# A nanobody against an Oleiphilus anti-anti-sigma factor

The surface this nanobody covers on the anti-anti-sigma factor from Oleiphilus sp. HI0079 is largely helical, with hydrophobic side chains set among charged ones and loops along its edges. All structures and binding effects described here are computed, not measured.

Target: MSQCKVLQADCSGVYILKLVGEVRLNACSTIDSVIEKISENPNFRSLVVDLSETDHLDSTTLGMLAKLAVKAKEKSHFLPSIVSTNPDVTRIVESMGFDSVFVITKEPIESEADLAELEQTPLQEDEMRQTVLNAHKVLMDINENNHDKFRDLVDALQGSDVVATKAS

Starting nanobody: EVQLVESGGGLVQPGGSLRLSCTASGMIGKMLAMGWYRQAPGNQRELAATISGSGGTNYADSVKGRFTISRDKNTVYLQMNSLKPEDTAVYYCHLIGFDEYGDIYQYWGQGTQVTVSS

Predicted structure:
Amino acid sequence: MSQCKVLQADCSGVYILKLVGEVRLNACSTIDSVIEKISENPNFRSLVVDLSETDHLDSTTLGMLAKLAVKAKEKSHFLPSIVSTNPDVTRIVESMGFDSVFVITKEPIESEADLAELEQTPLQEDEMRQTVLNAHKVLMDINENNHDKFRDLVDALQGSDVVATKAS
Amino acid sequence: EVQLVESGGGLVQPGGSLRLSCTASGMIGKMLAMGWYRQAPGNQRELAATISGSGGTNYADSVKGRFTISRDKNTVYLQMNSLKPEDTAVYYCHLIGFDEYGDIYQYWGQGTQVTVSS
């Protein structure tokens, strides 16, 4: 049974995020916390996402990585990097249009940083829906193929009417 | 393996009513949303109505006030009242849930024909 770990290090403004195992929805709140760290870090220089020990990524996690990439590019003014050494994982990220969001490389990172594991917090039902919705909205913005692929999912989850319809 | 079984379609006169049902089986974990999309010949598939796991509903503008979606466990119902010829379409059950590997996935039923004509 694969365990999912989210590891991080900040090496003089080079932020390393490493995803280990089968990375799914429960890791997404942790990725959101990383987005906040980058936003608040005046010394941020660049982001590297290390997928060299990743066995699987779901579309929600991919959307959260894209959200992180947008933030990193805003701060650094260039595309962040992904390290992907598993051809199956590389095919997944490329199929989602990630070559326009990350610089994808196959060279493993030299492991001199002390990586620290980030805590993963389970999502409540409404948090889960909103996370899935937001992640797929980001994926839809990458290209037209993603837009077509995820339109029905986003439409089905887009429910701003819950409060309004219950008031009537 | 997740399966969606639809029923309730048919032929009805304008102004009539139909009730669609869809039962989901083989799910792993909770559904995020379930509902109905429809597709008329030559058109793109469009949302008709959805209900979330928490009970929130979403309707296309073209059906608001005439269609009502409800859920009982793993079955969703679409009550369609005041039917119009433009409601003629194949109605597809749609589920957002988890596949056998635990990934978020969209599931579609086989479709049920609704025909509104005199």
């Amino acid at each position: 049974m694969s365990q999912c770990k989210v590891l991080q290090a900040d090496c003089s403004g080079v932020y390393i995020l490493k995803l280990v195992g089968e990375v799914r929805l429960n890791a997404c709140s942790t990725i959101d916390s990383v987005i906040e760290k980058i936003s608040e870090n005046p010394n941020f220089r660049s982001l590297v996402v290390d997928l060299s020990e990743t066995d699987h990524l779901d579309s929600t996690t991919l959307g959260m990585l894209a959200k992180l990439a947008v933030k990193a590019k805003e701060k650094s003014h260039f595309l962040p990097s992904i390290v992907s050494t598993n051809p199956d994982v590389t095919r997944i990220v490329e199929s989602m249009g990630f070559d326009s969001v990350f610089v994808i490389t196959k060279e493993p990172i030299e492991s001199e940083a002390d990586l620290a594991e980030l805590e993963q917090t389970p999502l409540q039902e409404d948090e889960m829906r909103q996370t899935v919705l937001n992640a797929h909205k980001v994926l839809m913005d990458i290209n037209e193929n993603n837009h077509d692929k995820f339109r029905d999912l986003v439409d089905a989850l887009q429910g701003s009417d819950v409060v309004a319809t219950k008031a009537s | 393996e997740v399966q969606l079984v639809e029923s309730g379609g048919g032929l009805v006169q304008p102004g009539g009513s139909l009730r669609l049902s869809c039962t989901a089986s083989g799910m792993i974990g909770k559904m995020l949303a379930m509902g109905w999309y429809r597709q008329a010949p030559g058109n793109q598939r469009e949302l008709a109505a959805t209900i979330s796991g928490s009970g929130g509903t979403n309707y296309a503008d073209s059906v608001k006030g005439r269609f009502t979606i409800s859920r009982d466990k793993n079955t969703v119902y679409l009550q369609m009242n005041s039917l119009k010829p433009e409601d003629t379409a194949v109605y597809y059950c749609h589920l957002i849930g988890f596949d056998e590997y635990g990934d978020i996935y969209q599931y579609w039923g086989q479709g049920t024909q609704v025909t509104v004509s005199s």

Numbering is sequential along each chain, without an antibody scheme. The nanobody's framework and CDR2 lie along target Asp152 to Ala156, CDR1 meets Met128 and Val132, and CDR3 reaches from Leu153 to Arg24 and His56. Each variant is compared with the parent, the best design so far.

## A33Y + D103S

Ala33 in CDR1 packs against target Ala156. Asp103 in CDR3 forms a salt bridge with Arg24 and a hydrogen bond to His56, close to the like-charged Asp58. Predicted engagement of the target falls sharply, and the parent stays. No reliable pose emerges, so crowding by tyrosine and loss of the acid are both possible causes.

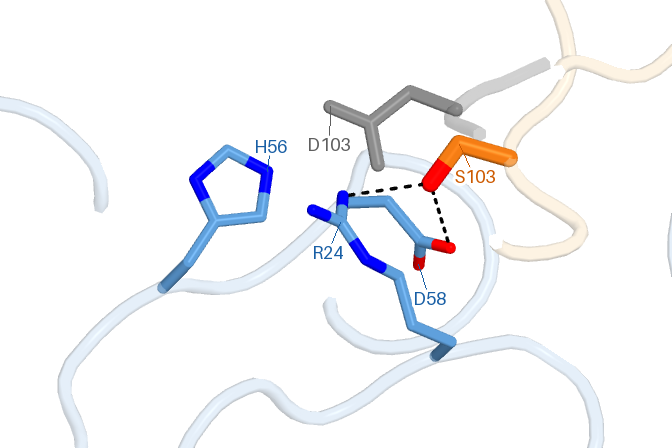
D103S near target Arg24, His56 and Asp58, with the old side chain gray, the new one orange and target residues blue. These views use one predicted model apiece and draw its polar contacts as dashes; a bond that most other predictions lack is treated as absent in the text.

## T50S

Thr50 in CDR2 rests on target Ala156 and hydrogen-bonds to its backbone. In predicted binding, T50S improves on the parent and replaces it. Serine keeps both contacts. Binder Leu47 now packs on Asp155 and Thr57 makes a backbone hydrogen bond with Ser160, although Ala33 eases off Ala156. Removing the methyl probably lets CDR2 settle while preserving the hydroxyl.

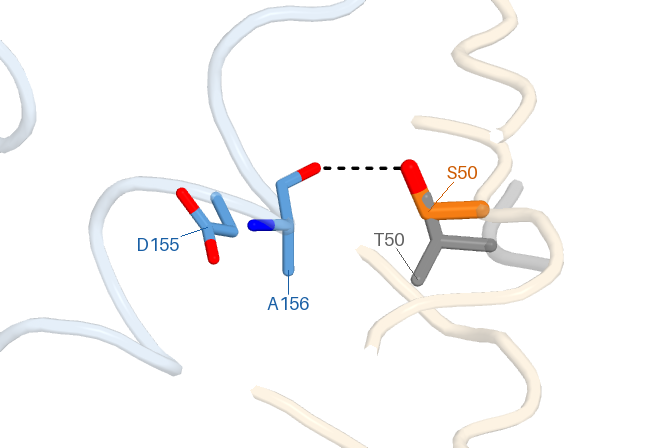
T50S with target Asp155 and Ala156.

## S54N + D103E

Ser54 in CDR2 hydrogen-bonds to target Asp126, while Asp103 holds Arg24 and His56. Interaction is predicted to be disfavoured in this variant. Both new residues keep those bonds, but binder Tyr101 loses its backbone bond to Arg24, and Leu32 shifts from Met128 to Arg129. The longer acid may displace CDR3, though the two mutations are not separated here.

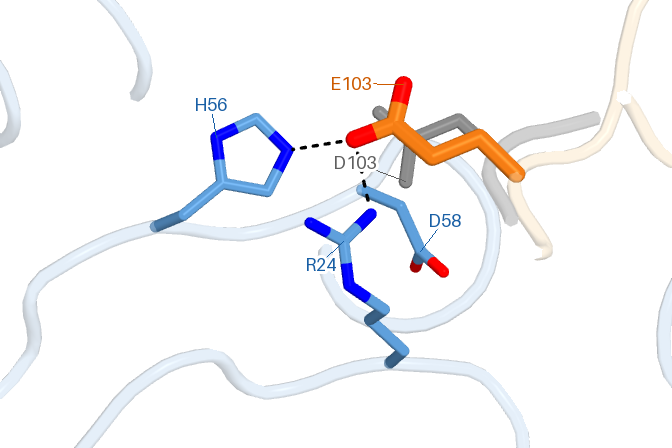
D103E with target Arg24, His56 and Asp58.

## M31I + S52V + D103E

Met31 in CDR1 grazes target Glu125, Ser52 in CDR2 grazes Arg129, and Asp103 pairs with Arg24. For predicted binding the combination is about neutral, and the parent stays. Ile31 remains peripheral, Glu103 keeps the salt bridge, and Val52 packs against Arg129, Leu157 and Gly159, while binder Leu32 leaves Val132. A gain and a cost may be cancelling.

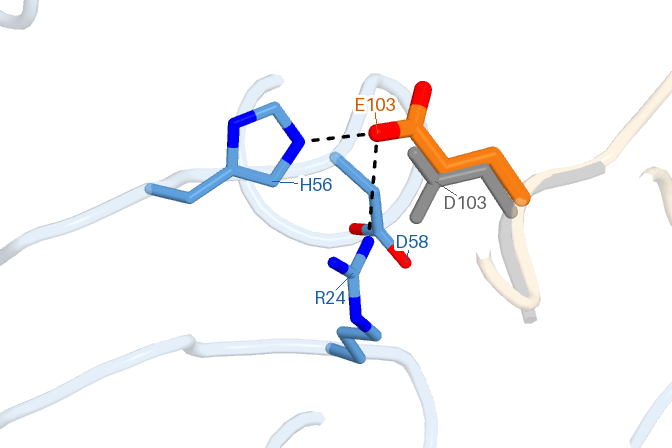
D103E beside target Arg24, His56 and Asp58.

## K30V + S54N + I104P

Lys30 in CDR1 brushes target Glu125, Ser54 bonds to Asp126, and Ile104 in CDR3 rests on Val132. According to the prediction, this variant binds worse than the parent. Val30 packs on Glu125, Asn54 keeps its bond, and Pro104 still meets Val132, so the contacts do not explain the decline. Proline may strain the loop, or the lysine's charge may be missed.

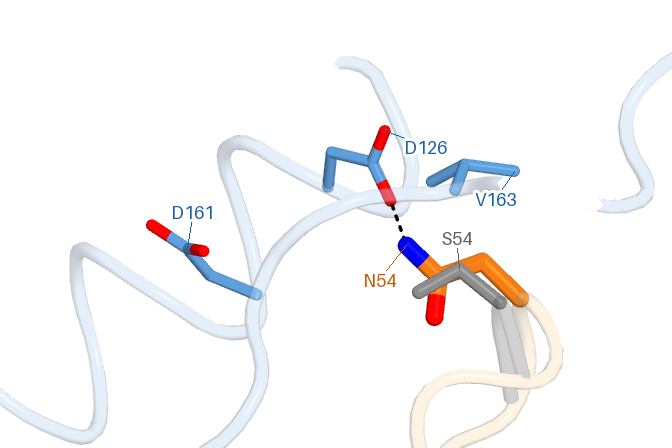
S54N with target Asp126, Asp161 and Val163.

## D103E

Here Asp103, the partner of target Arg24 and His56, changes alone. Introduce D103E and predicted binding declines. Glutamate keeps the His56 bond but loses the salt bridge, and binder Gln106 loses its bond to the Leu153 backbone. Since glutamate reaches Arg24 in other variants, the extra methylene seems to make for an awkward fit without forbidding the pairing.

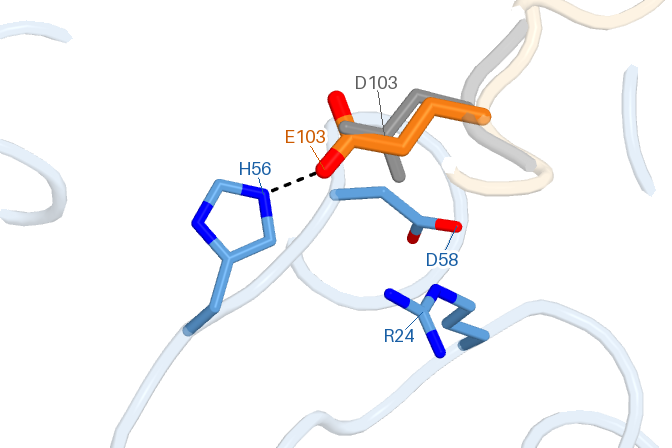
D103E among target Arg24, His56 and Asp58.

## S50Y + S52A + F98N

Ser50 bonds to the target's Ala156 backbone, Ser52 skims Arg129, and Phe98 in CDR3 lies against Leu25 and Met128. Modelled engagement weakens greatly, with no dependable pose. Tyrosine may be too large for the space at Ala156, and asparagine gives up a hydrophobic contact, but no single mutation can be blamed.

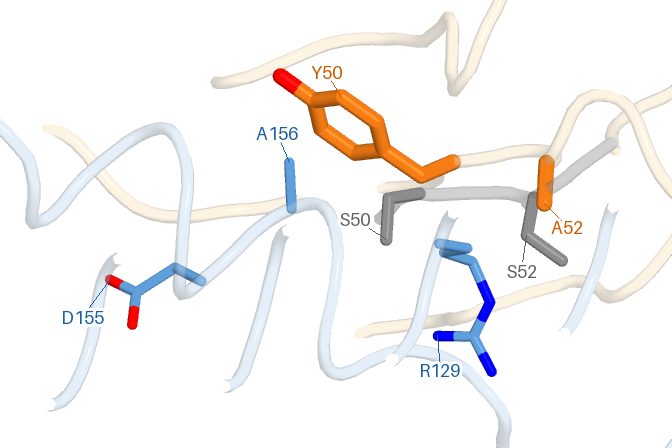
S50Y and S52A with target Arg129, Asp155 and Ala156.

## S52D

Ser52 makes only a glancing contact with target Arg129. In predicted binding, S52D is a step backward from the parent, even though aspartate packs on Arg129 and forms a salt bridge with it. With Leu157 nearby, stripping water from the carboxylate may cost more than the ion pair returns.

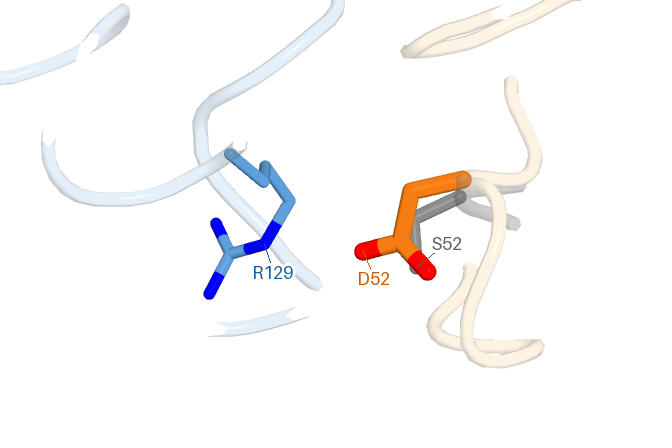
S52D with target Arg129.

## A33D + S54N + N58A

Ala33 lightly touches target Ala156 and Leu157, and Ser54 bonds to Asp126. Asn58 in CDR2 bonds to the Asp155 backbone and packs on Gln158. Interaction is predicted to be strongly disfavoured.

Asp33 meets Leu157 and bonds to Ser160, Asn54 keeps Asp126, and Ala58 lies on Gly159 and Ser160 without the Asp155 bond. The binder's Leu47 and Ser50 packing and Thr57 backbone bond all disappear. A charge beside leucine, the missing amide, or both may unseat this face.

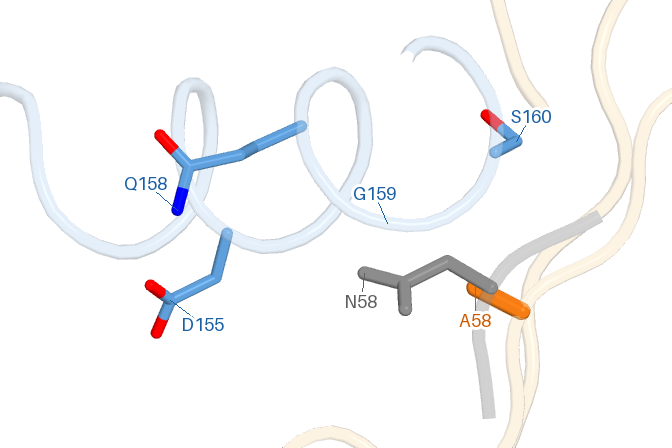
N58A with target Asp155, Gln158, Gly159 and Ser160.

## S52Q + G53S + G102V

Ser52 and Gly53 in CDR2 and Gly102 in CDR3 just reach target Arg129, Glu125 and Arg24, respectively. For predicted binding, the combination is detrimental. Gln52 packs on Arg129 and Leu157 and bonds to the Ala156 and Gln158 backbones. Ser53 and Lys30 pack on Glu125, while Val102 finds no lasting partner.

However, binder Leu32 leaves Met128 and Val132, and Tyr101 loses its Arg24 bond. Replacing two glycines may restrict loop shapes that those contacts need.

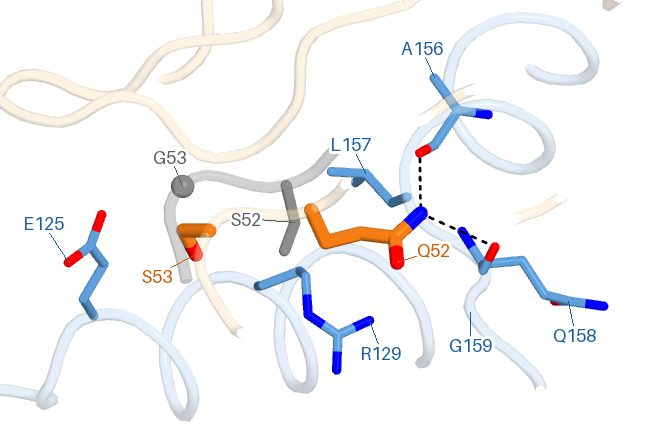
S52Q and G53S with target Glu125, Arg129, Ala156, Leu157, Gln158 and Gly159.

## I104V

Ile104 packs against target Val132. According to the prediction, I104V binds much like the parent, which is retained. Valine keeps the contact, suggesting that isoleucine's extra carbon adds little. Elsewhere, binder Ile96 gains Ala156, while Leu32 loses Met128 and Tyr37 loses a bond to the Ala156 backbone.

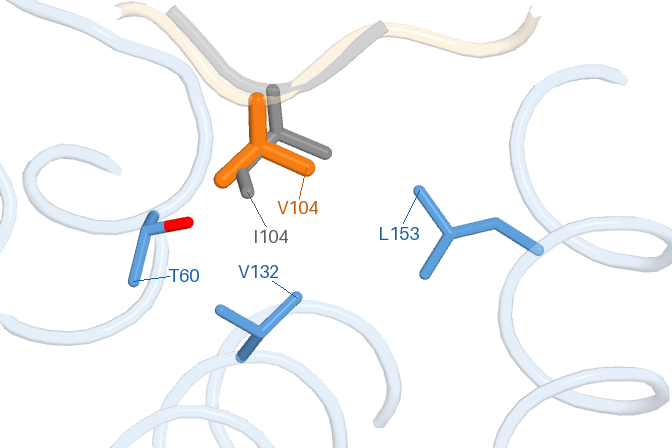
I104V with target Thr60, Val132 and Leu153.

## M31I + I96V

Met31 brushes target Glu125, and Ile96 in CDR3 sits on Leu153 and Leu157. Introduce this pair and predicted binding improves, making it the parent. Ile31 stays marginal, Val96 keeps both leucines, and binder Ala33 regains its packing on Ala156. The smaller valine may allow closer seating, though neither mutation is tested alone.

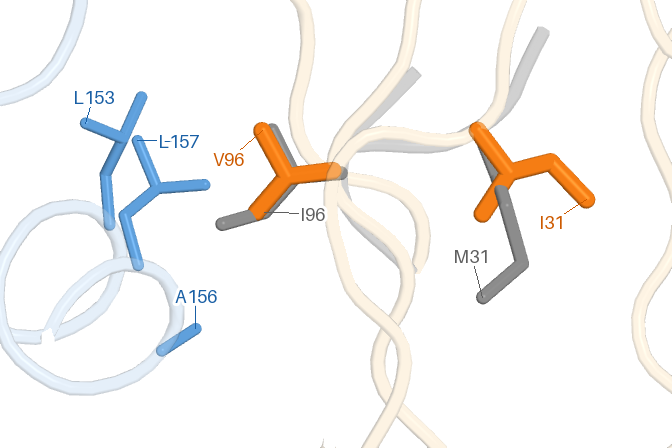
I96V + M31I, with target Leu153, Ala156 and Leu157 drawn.

## L32A + S50K + V96T

Leu32 in CDR1 packs on target Val132, Ser50 bonds to Ala156, and Val96 covers Leu153 and Leu157. Predicted engagement drops steeply, and no trustworthy pose is found. The variant trims one hydrophobic contact, makes another polar and puts a long, charged side chain where serine sat. Any of these could be responsible.

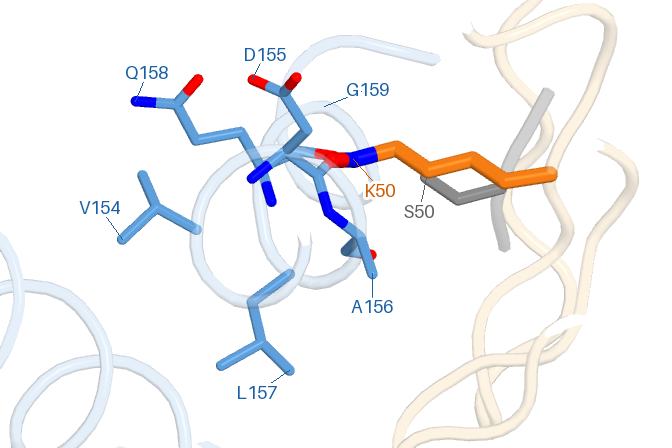
S50K with the target stretch from Val154 to Gly159.

## D103E

In the current parent, Asp103 still engages target Arg24 and His56 beside Asp58. In predicted binding, D103E is a step backward. Only the His56 bond survives. Moving away from the like-charged Asp58 apparently does not make up for losing the salt bridge.

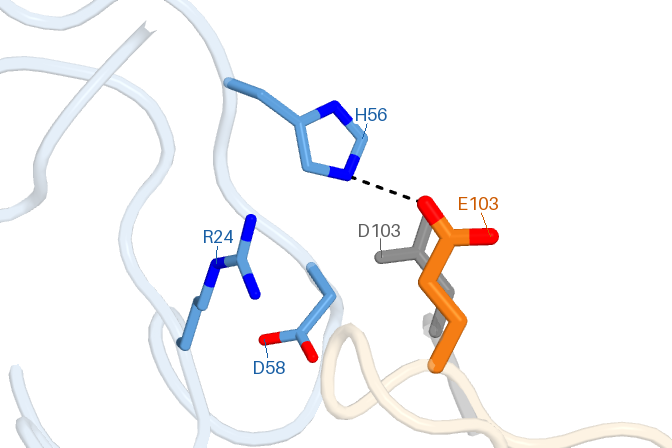
D103E near target Arg24, His56 and Asp58.

## S52V + S54N + Y101N

Ser52 skims target Arg129, Ser54 bonds to Asp126, and Tyr101 in CDR3 bonds to Arg24 through its own backbone. Interaction is predicted to be favoured, and the variant becomes the parent. Val52 packs on Arg129, Leu157 and Gly159, and both asparagines preserve the existing bonds, though binder Leu32 leaves Val132. Valine's added packing is a plausible cause, but it is never isolated.

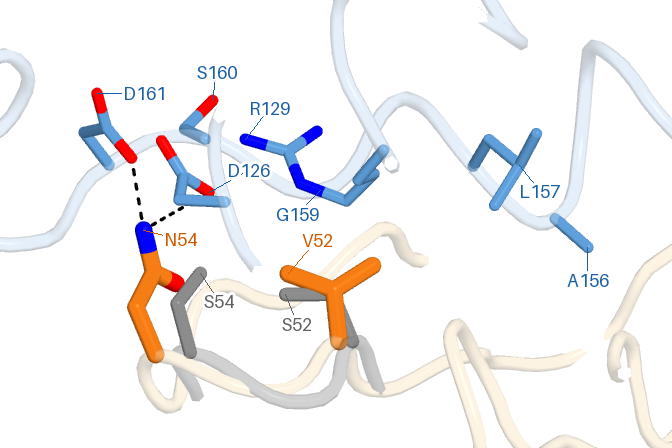
S54N and S52V with target Asp126, Arg129, Ala156, Leu157, Gly159, Ser160 and Asp161.

## The resulting design

The best design carries M31I + T50S + S52V + S54N + I96V + Y101N. It has a confidently modelled interface and is predicted to bind far better than the starting nanobody.

Final nanobody: EVQLVESGGGLVQPGGSLRLSCTASGMIGKILAMGWYRQAPGNQRELAASIVGNGGTNYADSVKGRFTISRDKNTVYLQMNSLKPEDTAVYYCHLVGFDENGDIYQYWGQGTQVTVSS

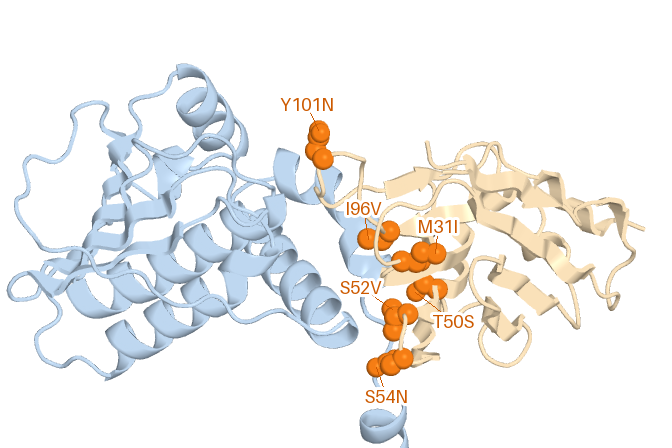
The final complex, with the target pale blue, the binder pale orange and side chains that differ from the start as orange spheres.

## What this target wants

The predictions favor compact side chains against target Ala156 and Leu157: serine at binder position 50 and, on evidence from combined mutations, alanine at 33 and valine at 52 and 96. Binder Phe98 covers Leu25, and either isoleucine or valine at 104 suits Val132.

Among polar contacts, they favor aspartate at binder 103 for Arg24 and His56. The best design also keeps Asn54 on Asp126, Asn58 on the Asp155 backbone and Gln106 on the Leu153 backbone. Framework Tyr37, Arg45 and Trp108 surround target Asp152, although these positions are never varied.

The predictions argue against glutamate at 103 and aspartate at 52. Bulky or charged residues at 33 and 50 also look risky, since every variant carrying one fares far worse, though always alongside other mutations. On this surface, a close fit appears to matter more than an added salt bridge or hydrogen bond.